User: What is the target?

Reply: It is a VapC family toxin of a type II toxin-antitoxin system from a Chloroflexota bacterium, possibly just one domain of it.

User: Here is the target sequence: MKRVVLDATGLISWFGPGGGRNRLRTEYEQGLLTVVAHRQLTESVLATLAASGTWERDRLIRVASELDRLDFELHEPPIAEVAGWIARGLTADQARSAALASSMDLSLVTADPDVLSQAGTVAGSS

And here is the starting nanobody: QVQLQESGGGLVQAGGSLRLSCAASGNSASLNFMGWYRQAPGKEREFVAAIRKNRTTRYADSVKGRFTISRDNAKNTVYLQMNSLKPEDTAVYYCASFYGLYWGQGTQVTVSS

The two are predicted to dock like this:
């Protein structure tokens, strides 16, 4: 079974227009893929969607309910690795996802160009 | 409501150039981070380049040195100058905003050898 780490930016597109066409989401829904994430992923997704300025309260609550139904493998990354990624210029949330990917020897799927640039050894877009 | 409209795709010989445009409308926060992704037949969509309103840029390694992203903030338009094109650059190119939460319809770029 293929396993990938997914961060908030990689997940928010599942909820936008065309999210049903997302290839990673399709593989996940077909049982071809296990998604690994840090334990604060839900808060990160909701904060990211709210920051777009286009999502009202009722939509965010529906997303939270959908996130509760997802069967993601949740882990806490090693704090020393999180600190290392923060020192390289990532935010705490970005660093948690990068640290999971590096510590578990998994690919990080992200849509954040800053992460792709600064964590390119573990990160890829999807 | 965000709307994105790509233009400028086409057929070009290897080594040639194209300039893509993306005209955007929407709220300021959702247009702060705009960019280009591409998808070749049978392949996953991949990141190409992104630009913020402050003009900070990011590029995929496969296009660094060949592609230049820029934006006109007054027109809410983002451009992708593609030089030294290779057949492997053949794909549908999508304008995207806010980490791919919003997408345009795509424009085809075909690079013949």
């Amino acid at each position: 079974m293929k396993r990938v780490v997914l961060d908030a930016t990689g997940l928010i597109s599942w909820f936008g227009p065309g999210g049903g066409r997302n290839r990673l989401r399709t593989e996940y829904e077909q049982g071809l893929l296990t998604v690994v994430a840090h334990r604060q992923l839900t808060e990160s997704v909701l904060a990211t969607l709210a920051a777009s300025g286009t999502w009202e309260r009722d939509r965010l609550i529906r997303v939270a309910s959908e996130l509760d139904r997802l069967d993601f493998e949740l882990h806490e990354p090693p704090i020393a690795e999180v600190a290392g990624w923060i020192a390289r210029g990532l935010t705490a949330d970005q660093a948690r996802s990068a640290a999971l990917a590096s510590s578990m020897d998994l690919s990080l799927v992200t849509a954040d160009p800053d992460v792709l640039s600064q964590a390119g050894t573990v990160a890829g877009s999807s | 409501q965000v709307q994105l409209q790509e233009s400028g795709g086409g057929l070009v010989q290897a080594g040639g150039s194209l300039r893509l445009s993306c005209a955007a409308s929407g709220n300021s926060a959702s247009l702060n981070f705009m960019g280009w992704y591409r998808q070749a037949p049978g392949k996953e969509r991949e990141f190409v380049a992104a630009i913020r309103k402050n003009r900070t840029t990011r590029y995929a390694d496969s296009v660094k040195g060949r592609f230049t992203i820029s934006r006109d903030n007054a027109k809410n338009t983002v451009y992708l100058q593609m030089n030294s094109l290779k057949p492997e650059d053949t794909a549908v190119y999508y304008c995207a905003s806010f980490y791919g939460l919003y997408w345009g319809q795509g424009t085809q770029v075909t690079v013949s050898s």

Where does it sit?

Reply: The site includes a nonpolar patch around the target's Ile12, Leu49 and Trp55, a polar edge at Ser52 and Thr54, and a loop from Ala111 to Asp114. Numbering is sequential along each chain, without an antibody scheme. All structures and binding outcomes here are computed, not measured.

User: I'll name each substitution in the binder, then the target residues it concerns. What about A50S/Y102F? Ala50 in CDR2 rests on Pro113, while Tyr102 in CDR3 touches Pro17 and hydrogen-bonds to Thr54.

Reply: This is a far poorer predicted binder than the start, with no reliable pose. Losing the tyrosine hydroxyl or putting a polar group beside proline could contribute.

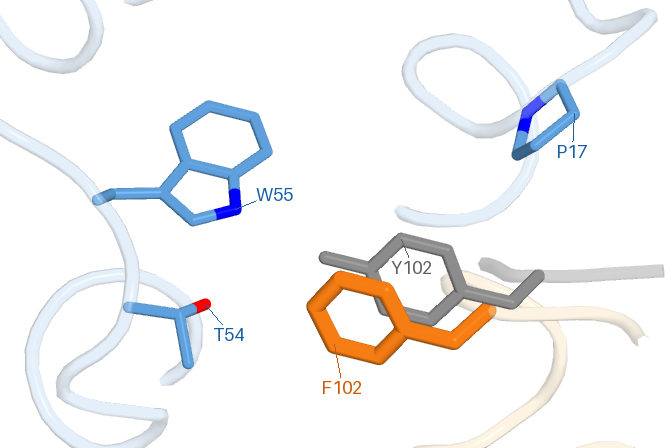
Y102F near the target's Pro17, Thr54 and Trp55, with old side chains gray, new ones orange and target residues blue. Each close-up shows one of several predicted models, with close polar atoms joined by dashes; the description keeps to bonds found in a majority of the models.

User: And N27D/Y99F/Y102N? Asn27 in CDR1 hydrogen-bonds to the Ser52 backbone, Tyr99 in CDR3 lies among Thr9, Ile12, Thr48 and Ala111 to Pro113, and Tyr102 meets Pro17 and Thr54.

Reply: The calculation strongly disfavors it and cannot place it confidently. Both tyrosines change, so neither can be singled out.

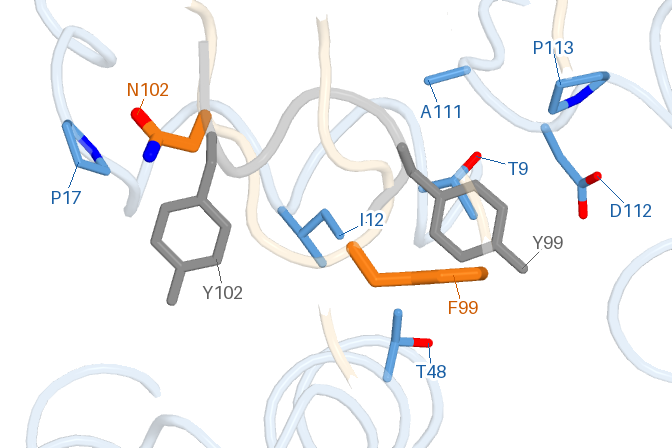
Y99F/Y102N on the earlier pose, near the target's Ile12, Pro17 and Thr48.

User: N27E/A29S/R58V? Asn27 and Ala29 contact Ser52, and Arg58 in CDR2 lies against Pro113 and forms a salt bridge with Asp114.

Reply: It is a much poorer predicted binder, and its placement is uncertain. Both ends of the interface change, which obscures the cause.

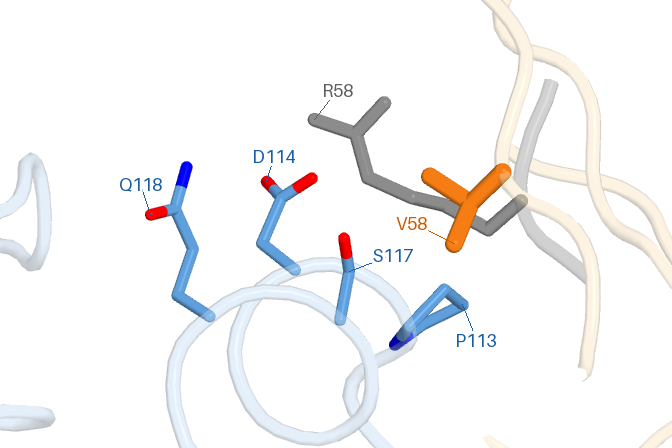
R58V near the target's Pro113 and Asp114.

User: S30A/R52H/Y99D? Ser30 in CDR1 makes a backbone hydrogen bond with Ser52, Arg52 in CDR2 pairs with Asp114, and Tyr99 covers Ile12.

Reply: This is heavily disfavored by the calculation, without a dependable pose. Trading a positive charge for a negative one plausibly suits the acidic target loop badly.

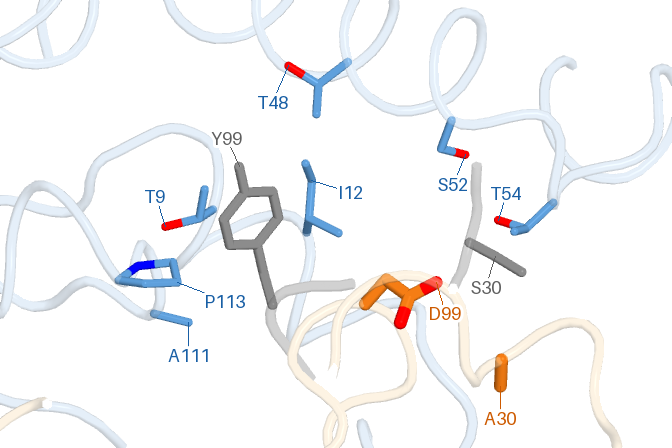
Y99D/S30A near the target's Ile12, Thr48 and Ser52.

User: Y99K/G100A/L101F, all in CDR3? Tyr99 lies on Ile12 and Thr48, Gly100 grazes Ser13, and Leu101 meets Ile12, Leu49 and Trp55.

Reply: A far poorer predicted binder results, with no trustworthy pose. Lysine may be a bad match for the aromatic ring's surroundings.

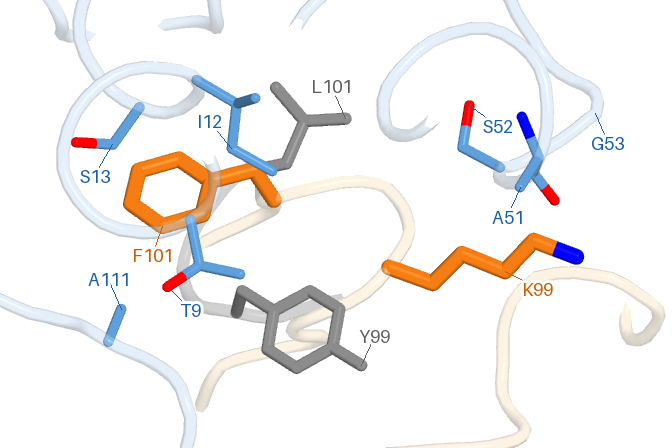
L101F/Y99K on the earlier pose, near the target's Thr9, Ile12 and Ser13.

User: N27E/Y99L/L101V? Asn27 bonds to Ser52, while Tyr99 and Leu101 share Ile12.

Reply: The calculation strongly disfavors it and leaves the pose unresolved. Smaller side chains may underfill the nonpolar patch.

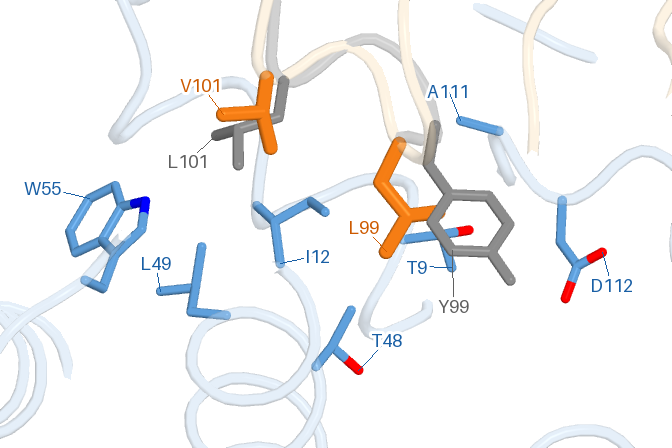
Y99L/L101V on the earlier pose, near the target's Ile12, Leu49 and Trp55.

User: R58V/F98H? Arg58 pairs with Asp114, and Phe98 in CDR3 sits against Ile12, Thr48, Ala51 and Ser52.

Reply: It too is a much poorer predicted binder, lacking a settled pose. Histidine may be too polar beside the target's Ile12.

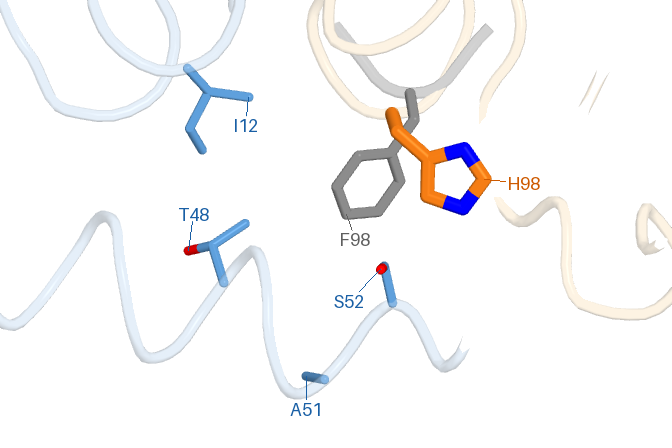
F98H near the target's Ile12, Thr48, Ala51 and Ser52.

User: S30Y/R58M/L101W? Ser30 bonds to Ser52, Arg58 pairs with Asp114, and Leu101 occupies the nonpolar patch.

Reply: It is disfavored by the calculation, though less severely. The added bulk may fit badly, but there is no reliable pose to check.

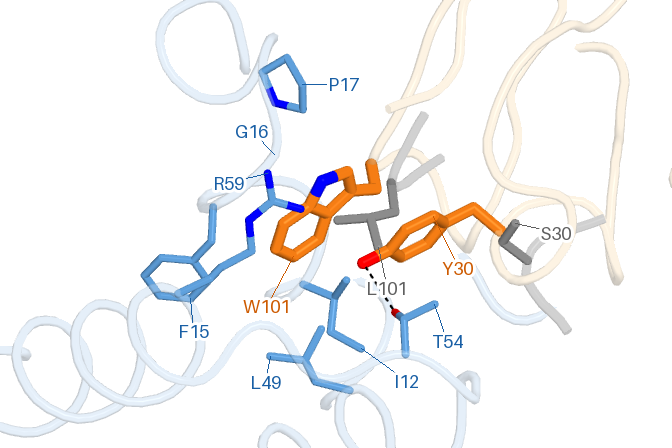
L101W/S30Y near the target's Ile12, Leu49 and Thr54.

User: F98Y/Y102W? Phe98 touches Ile12, Thr48, Ala51 and Ser52, and Tyr102 meets Pro17 and Thr54.

Reply: Predicted binding is about unchanged, so the start remains the current lead. Tyr98 keeps its packing and adds hydrogen bonds to the target's Thr48 and Ser52 backbones. Trp102 loses the bond to the target's Thr54 but reaches its Ser52. Gains and losses may cancel.

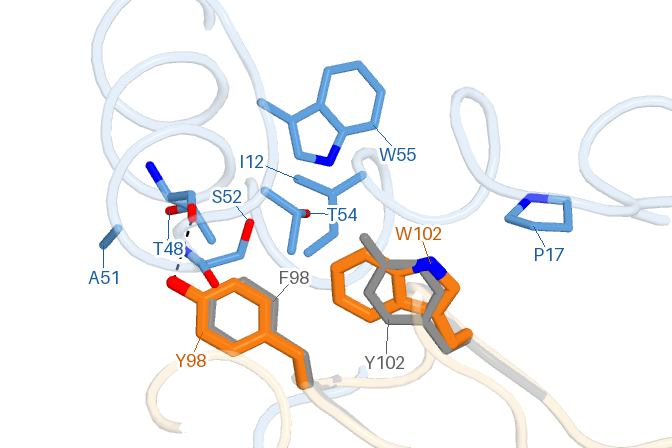
F98Y/Y102W near the target's Pro17, Thr48, Ser52 and Thr54.

User: R58Y/Y99R? Arg58 contacts Pro113 and Asp114, and Tyr99 spans Ile12 to the acidic loop.

Reply: The calculation disfavors this heavily, giving no credible pose. Even near the target's Asp112, arginine may not replace the ring's packing.

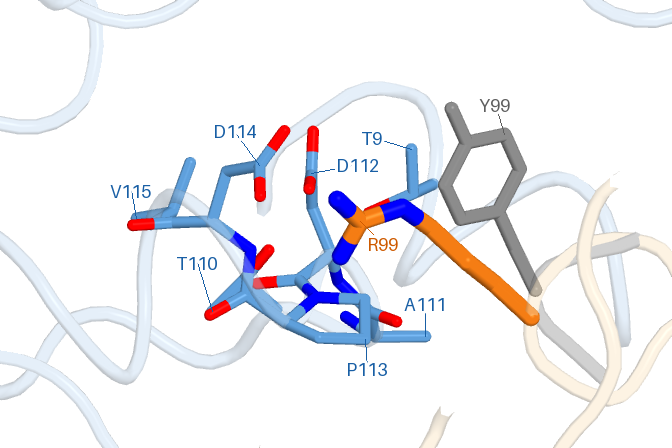
Y99R on the earlier pose, near the target's Thr9, Ala111 and Asp112.

User: S30L/F33W/R58G? Ser30 bonds to Ser52, Phe33 in CDR1 rests on Pro113, and Arg58 pairs with Asp114.

Reply: This is a far better predicted binder and becomes the current lead. The pose shifts. Leu30 lies on the target's Thr54, Trp33 packs on its Ala111 and Pro113 while hydrogen-bonding to the Ala111 backbone, and Gly58 makes only glancing contact. The binder's Arg52 gains a salt bridge with the target's Asp112, while the binder's Asn27 and Tyr37 lose their hydrogen bonds. Tryptophan's ring NH and the room left by glycine may permit a closer fit, but no substitution is isolated.

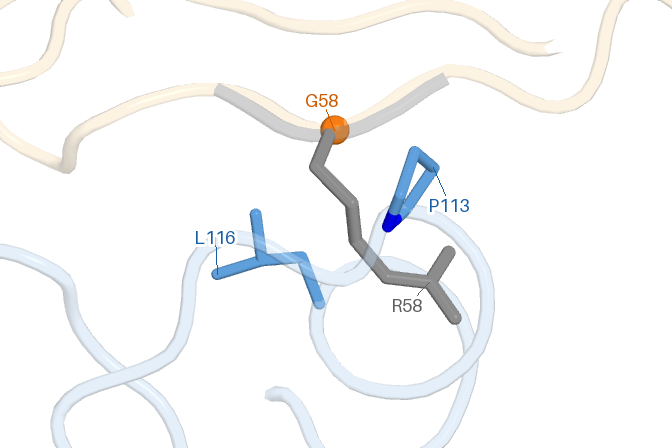
R58G near the target's Pro113 and Leu116, with the old binder laid onto the new pose.

User: From that lead, N27Q/Y99T/G100Y? Asn27 now skims Ser52 and Thr54. Tyr99 packs on Thr9, Ile12 and Thr48, with a backbone hydrogen bond to Ser13, and Gly100 brushes Ser13 and Gly16.

Reply: It is a much poorer predicted binder, with no firm placement. Moving the ring one position along may leave a gap and crowd the loop.

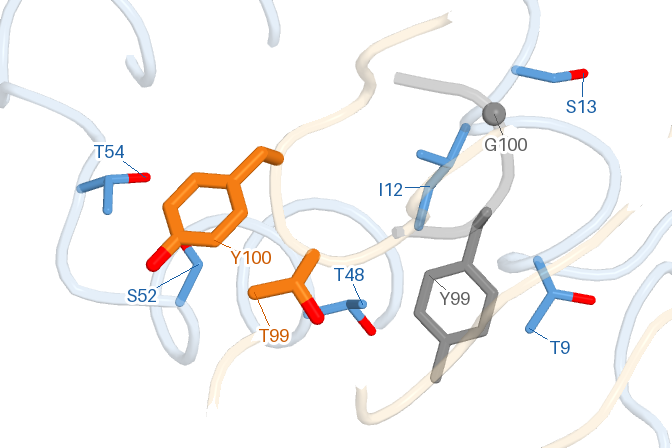
Y99T/G100Y on the earlier pose, near the target's Ile12, Ser13 and Thr48.

User: L30A/W33F? Leu30 touches Thr54, and Trp33 holds Ala111 and Pro113.

Reply: The calculation strongly disfavors it, and the pose becomes uncertain. Gly58 remains, so it appears insufficient alone. Phenylalanine cannot donate the hydrogen bond, and alanine offers less packing.

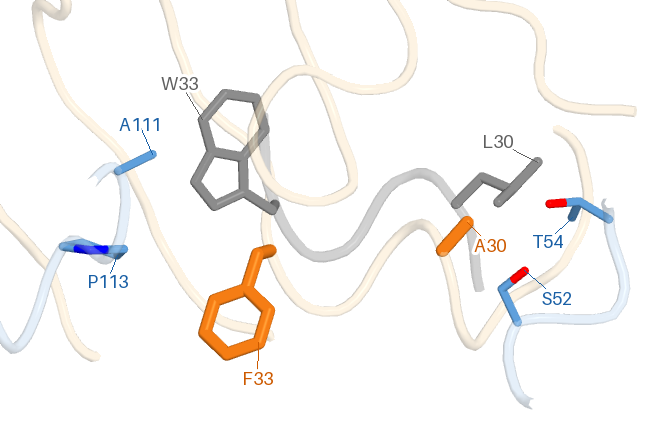
W33F/L30A near the target's Thr54, Ala111 and Pro113.

User: L30E/L101I? Leu30 rests on Thr54, and Leu101 now contacts Ile12, Phe15 and Trp55.

Reply: This design is favored by the calculation and becomes the current lead. Glu30 hydrogen-bonds to the target's Ser52 and Thr54, and Ile101 adds the target's Leu49 to its contacts. The binder's Phe98 also reaches the target's Trp55. A carboxylate likely suits the polar edge, and isoleucine may fill the patch better, though their shares are unknown.

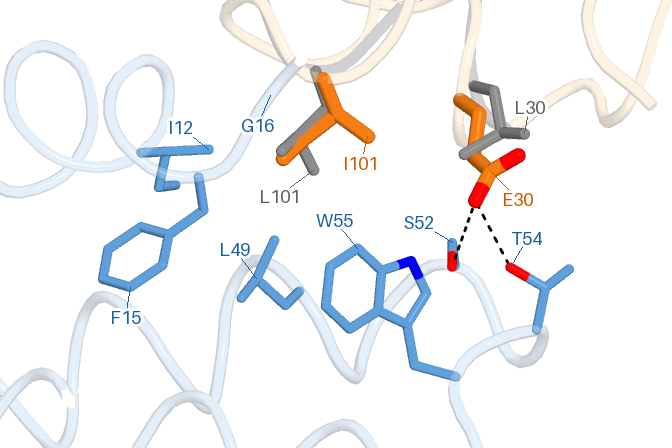
L101I/L30E near the target's Ile12, Leu49, Ser52 and Thr54.

User: E30L/Y99F/I101A? Glu30 bonds to Ser52 and Thr54, Tyr99 to Ser13, and Ile101 fills the nonpolar patch.

Reply: Here the result is a far poorer predicted binder. Leu30 and Phe99 retain packing but lose those hydrogen bonds, and Ala101 hardly reaches the target. The binder's Arg45 and Trp103 also leave the target's Pro17. The emptied patch probably contributes.

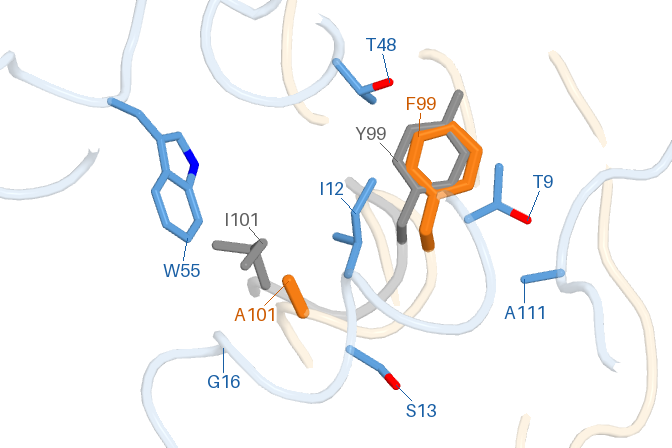
Y99F/I101A near the target's Ile12, Ser13 and Trp55.

User: E30Q/A50F/R52F? Glu30 bonds to Ser52 and Thr54, Ala50 touches Pro113, and Arg52 pairs with Asp112 and Asp114.

Reply: It is heavily disfavored by the calculation, with no convincing pose. Phenylalanine cannot form salt bridges, and the new rings may crowd the target's Pro113.

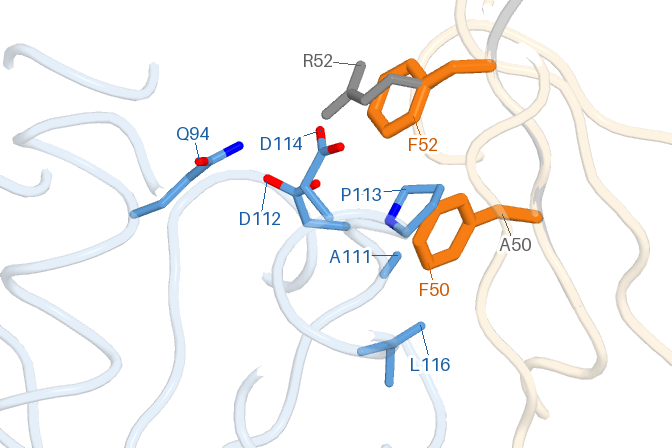
R52F/A50F on the earlier pose, near the target's Asp112, Pro113 and Asp114.

User: E30I/W33Y/Y99F? Glu30 bonds to Ser52 and Thr54, Trp33 to Ala111, and Tyr99 to Ser13.

Reply: This is a much poorer predicted binder. Tyr33 preserves tryptophan's contacts, but Ile30 and Phe99 only pack, and the binder's Glu46 loses its salt bridge with the target's Arg23. The lost polar contacts may be responsible. The bond to the target's Ser13 was between backbones, so any effect of the hydroxyl on it is indirect.

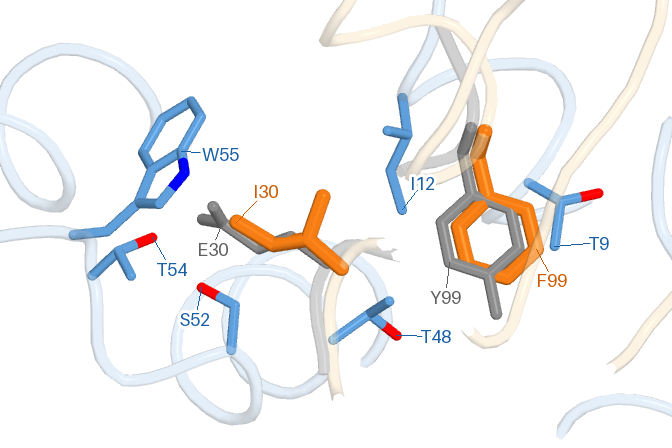
Y99F/E30I near the target's Ile12, Thr48, Ser52 and Thr54.

User: N27D/Y99N? Asn27 now packs on Thr54, and Tyr99 contacts Thr9, Ile12, Ser13 and Thr48.

Reply: The calculation disfavors it, though more moderately. Asp27 only skims the target, and Asn99 keeps just the target's Ile12. The binder's Glu46 again loses its salt bridge. Reduced packing is a plausible cause.

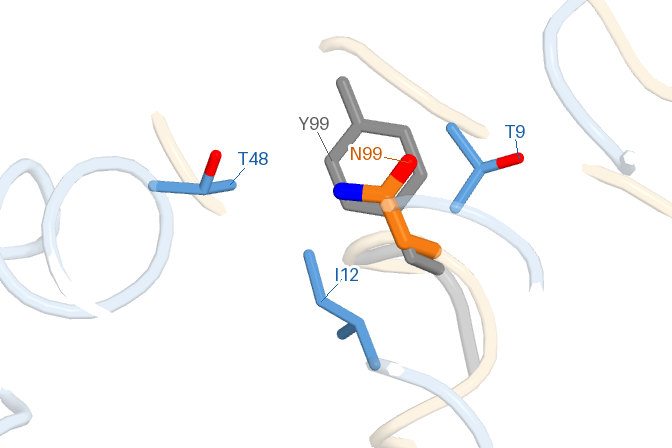
Y99N near the target's Thr9, Ile12 and Thr48.

User: T57L/G100D? Thr57 in CDR2 grazes Pro113 and Ser117, and Gly100 brushes Ser13, Gly16 and Pro17.

Reply: It is a far poorer predicted binder, without a reliable pose. Such light contacts explain little, though the loop may need glycine's small size or flexibility.

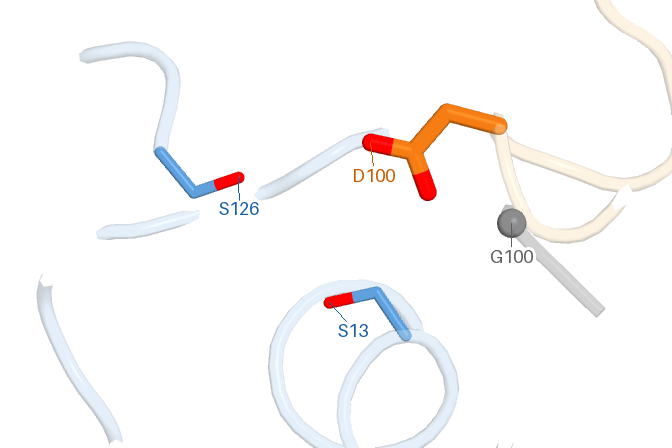
G100D near the target's Ser13 and Ser126.

User: Which design is best overall?

Reply: The one carrying S30E/F33W/R58G/L101I, a far better predicted binder than the start, with a confidently modelled interface. Its sequence is: QVQLQESGGGLVQAGGSLRLSCAASGNSAELNWMGWYRQAPGKEREFVAAIRKNRTTGYADSVKGRFTISRDNAKNTVYLQMNSLKPEDTAVYYCASFYGIYWGQGTQVTVSS

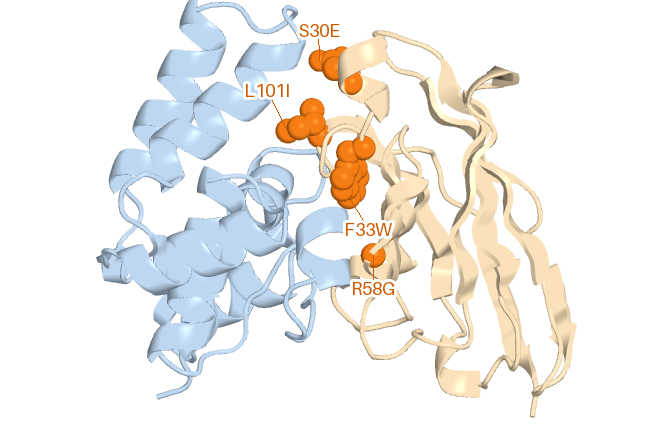
The final complex, target pale blue and binder pale orange, with side chains that differ from the start as orange spheres.

User: What does this target want from a binder?

Reply: The predictions favor large nonpolar side chains against the target's Ile12, Phe15, Leu49 and Trp55, supplied together by the binder's Phe98, Tyr99 and Ile101. At the target's Ser52 and Thr54, they favor a hydrogen-bond acceptor such as Glu30. Along its Ala111 to Asp114 loop, they favor an aromatic hydrogen-bond donor such as Trp33 and the positive charge of Arg52, with small Ala50 and Gly58 nearby. The binder's framework adds Glu46 against the target's Arg23, and Arg45 and Trp103 against its Pro17.

The predictions argue against replacing Tyr99, Gly100 or Arg52, or shrinking Ile101. Every design combined substitutions, so these preferences for single positions remain inferences.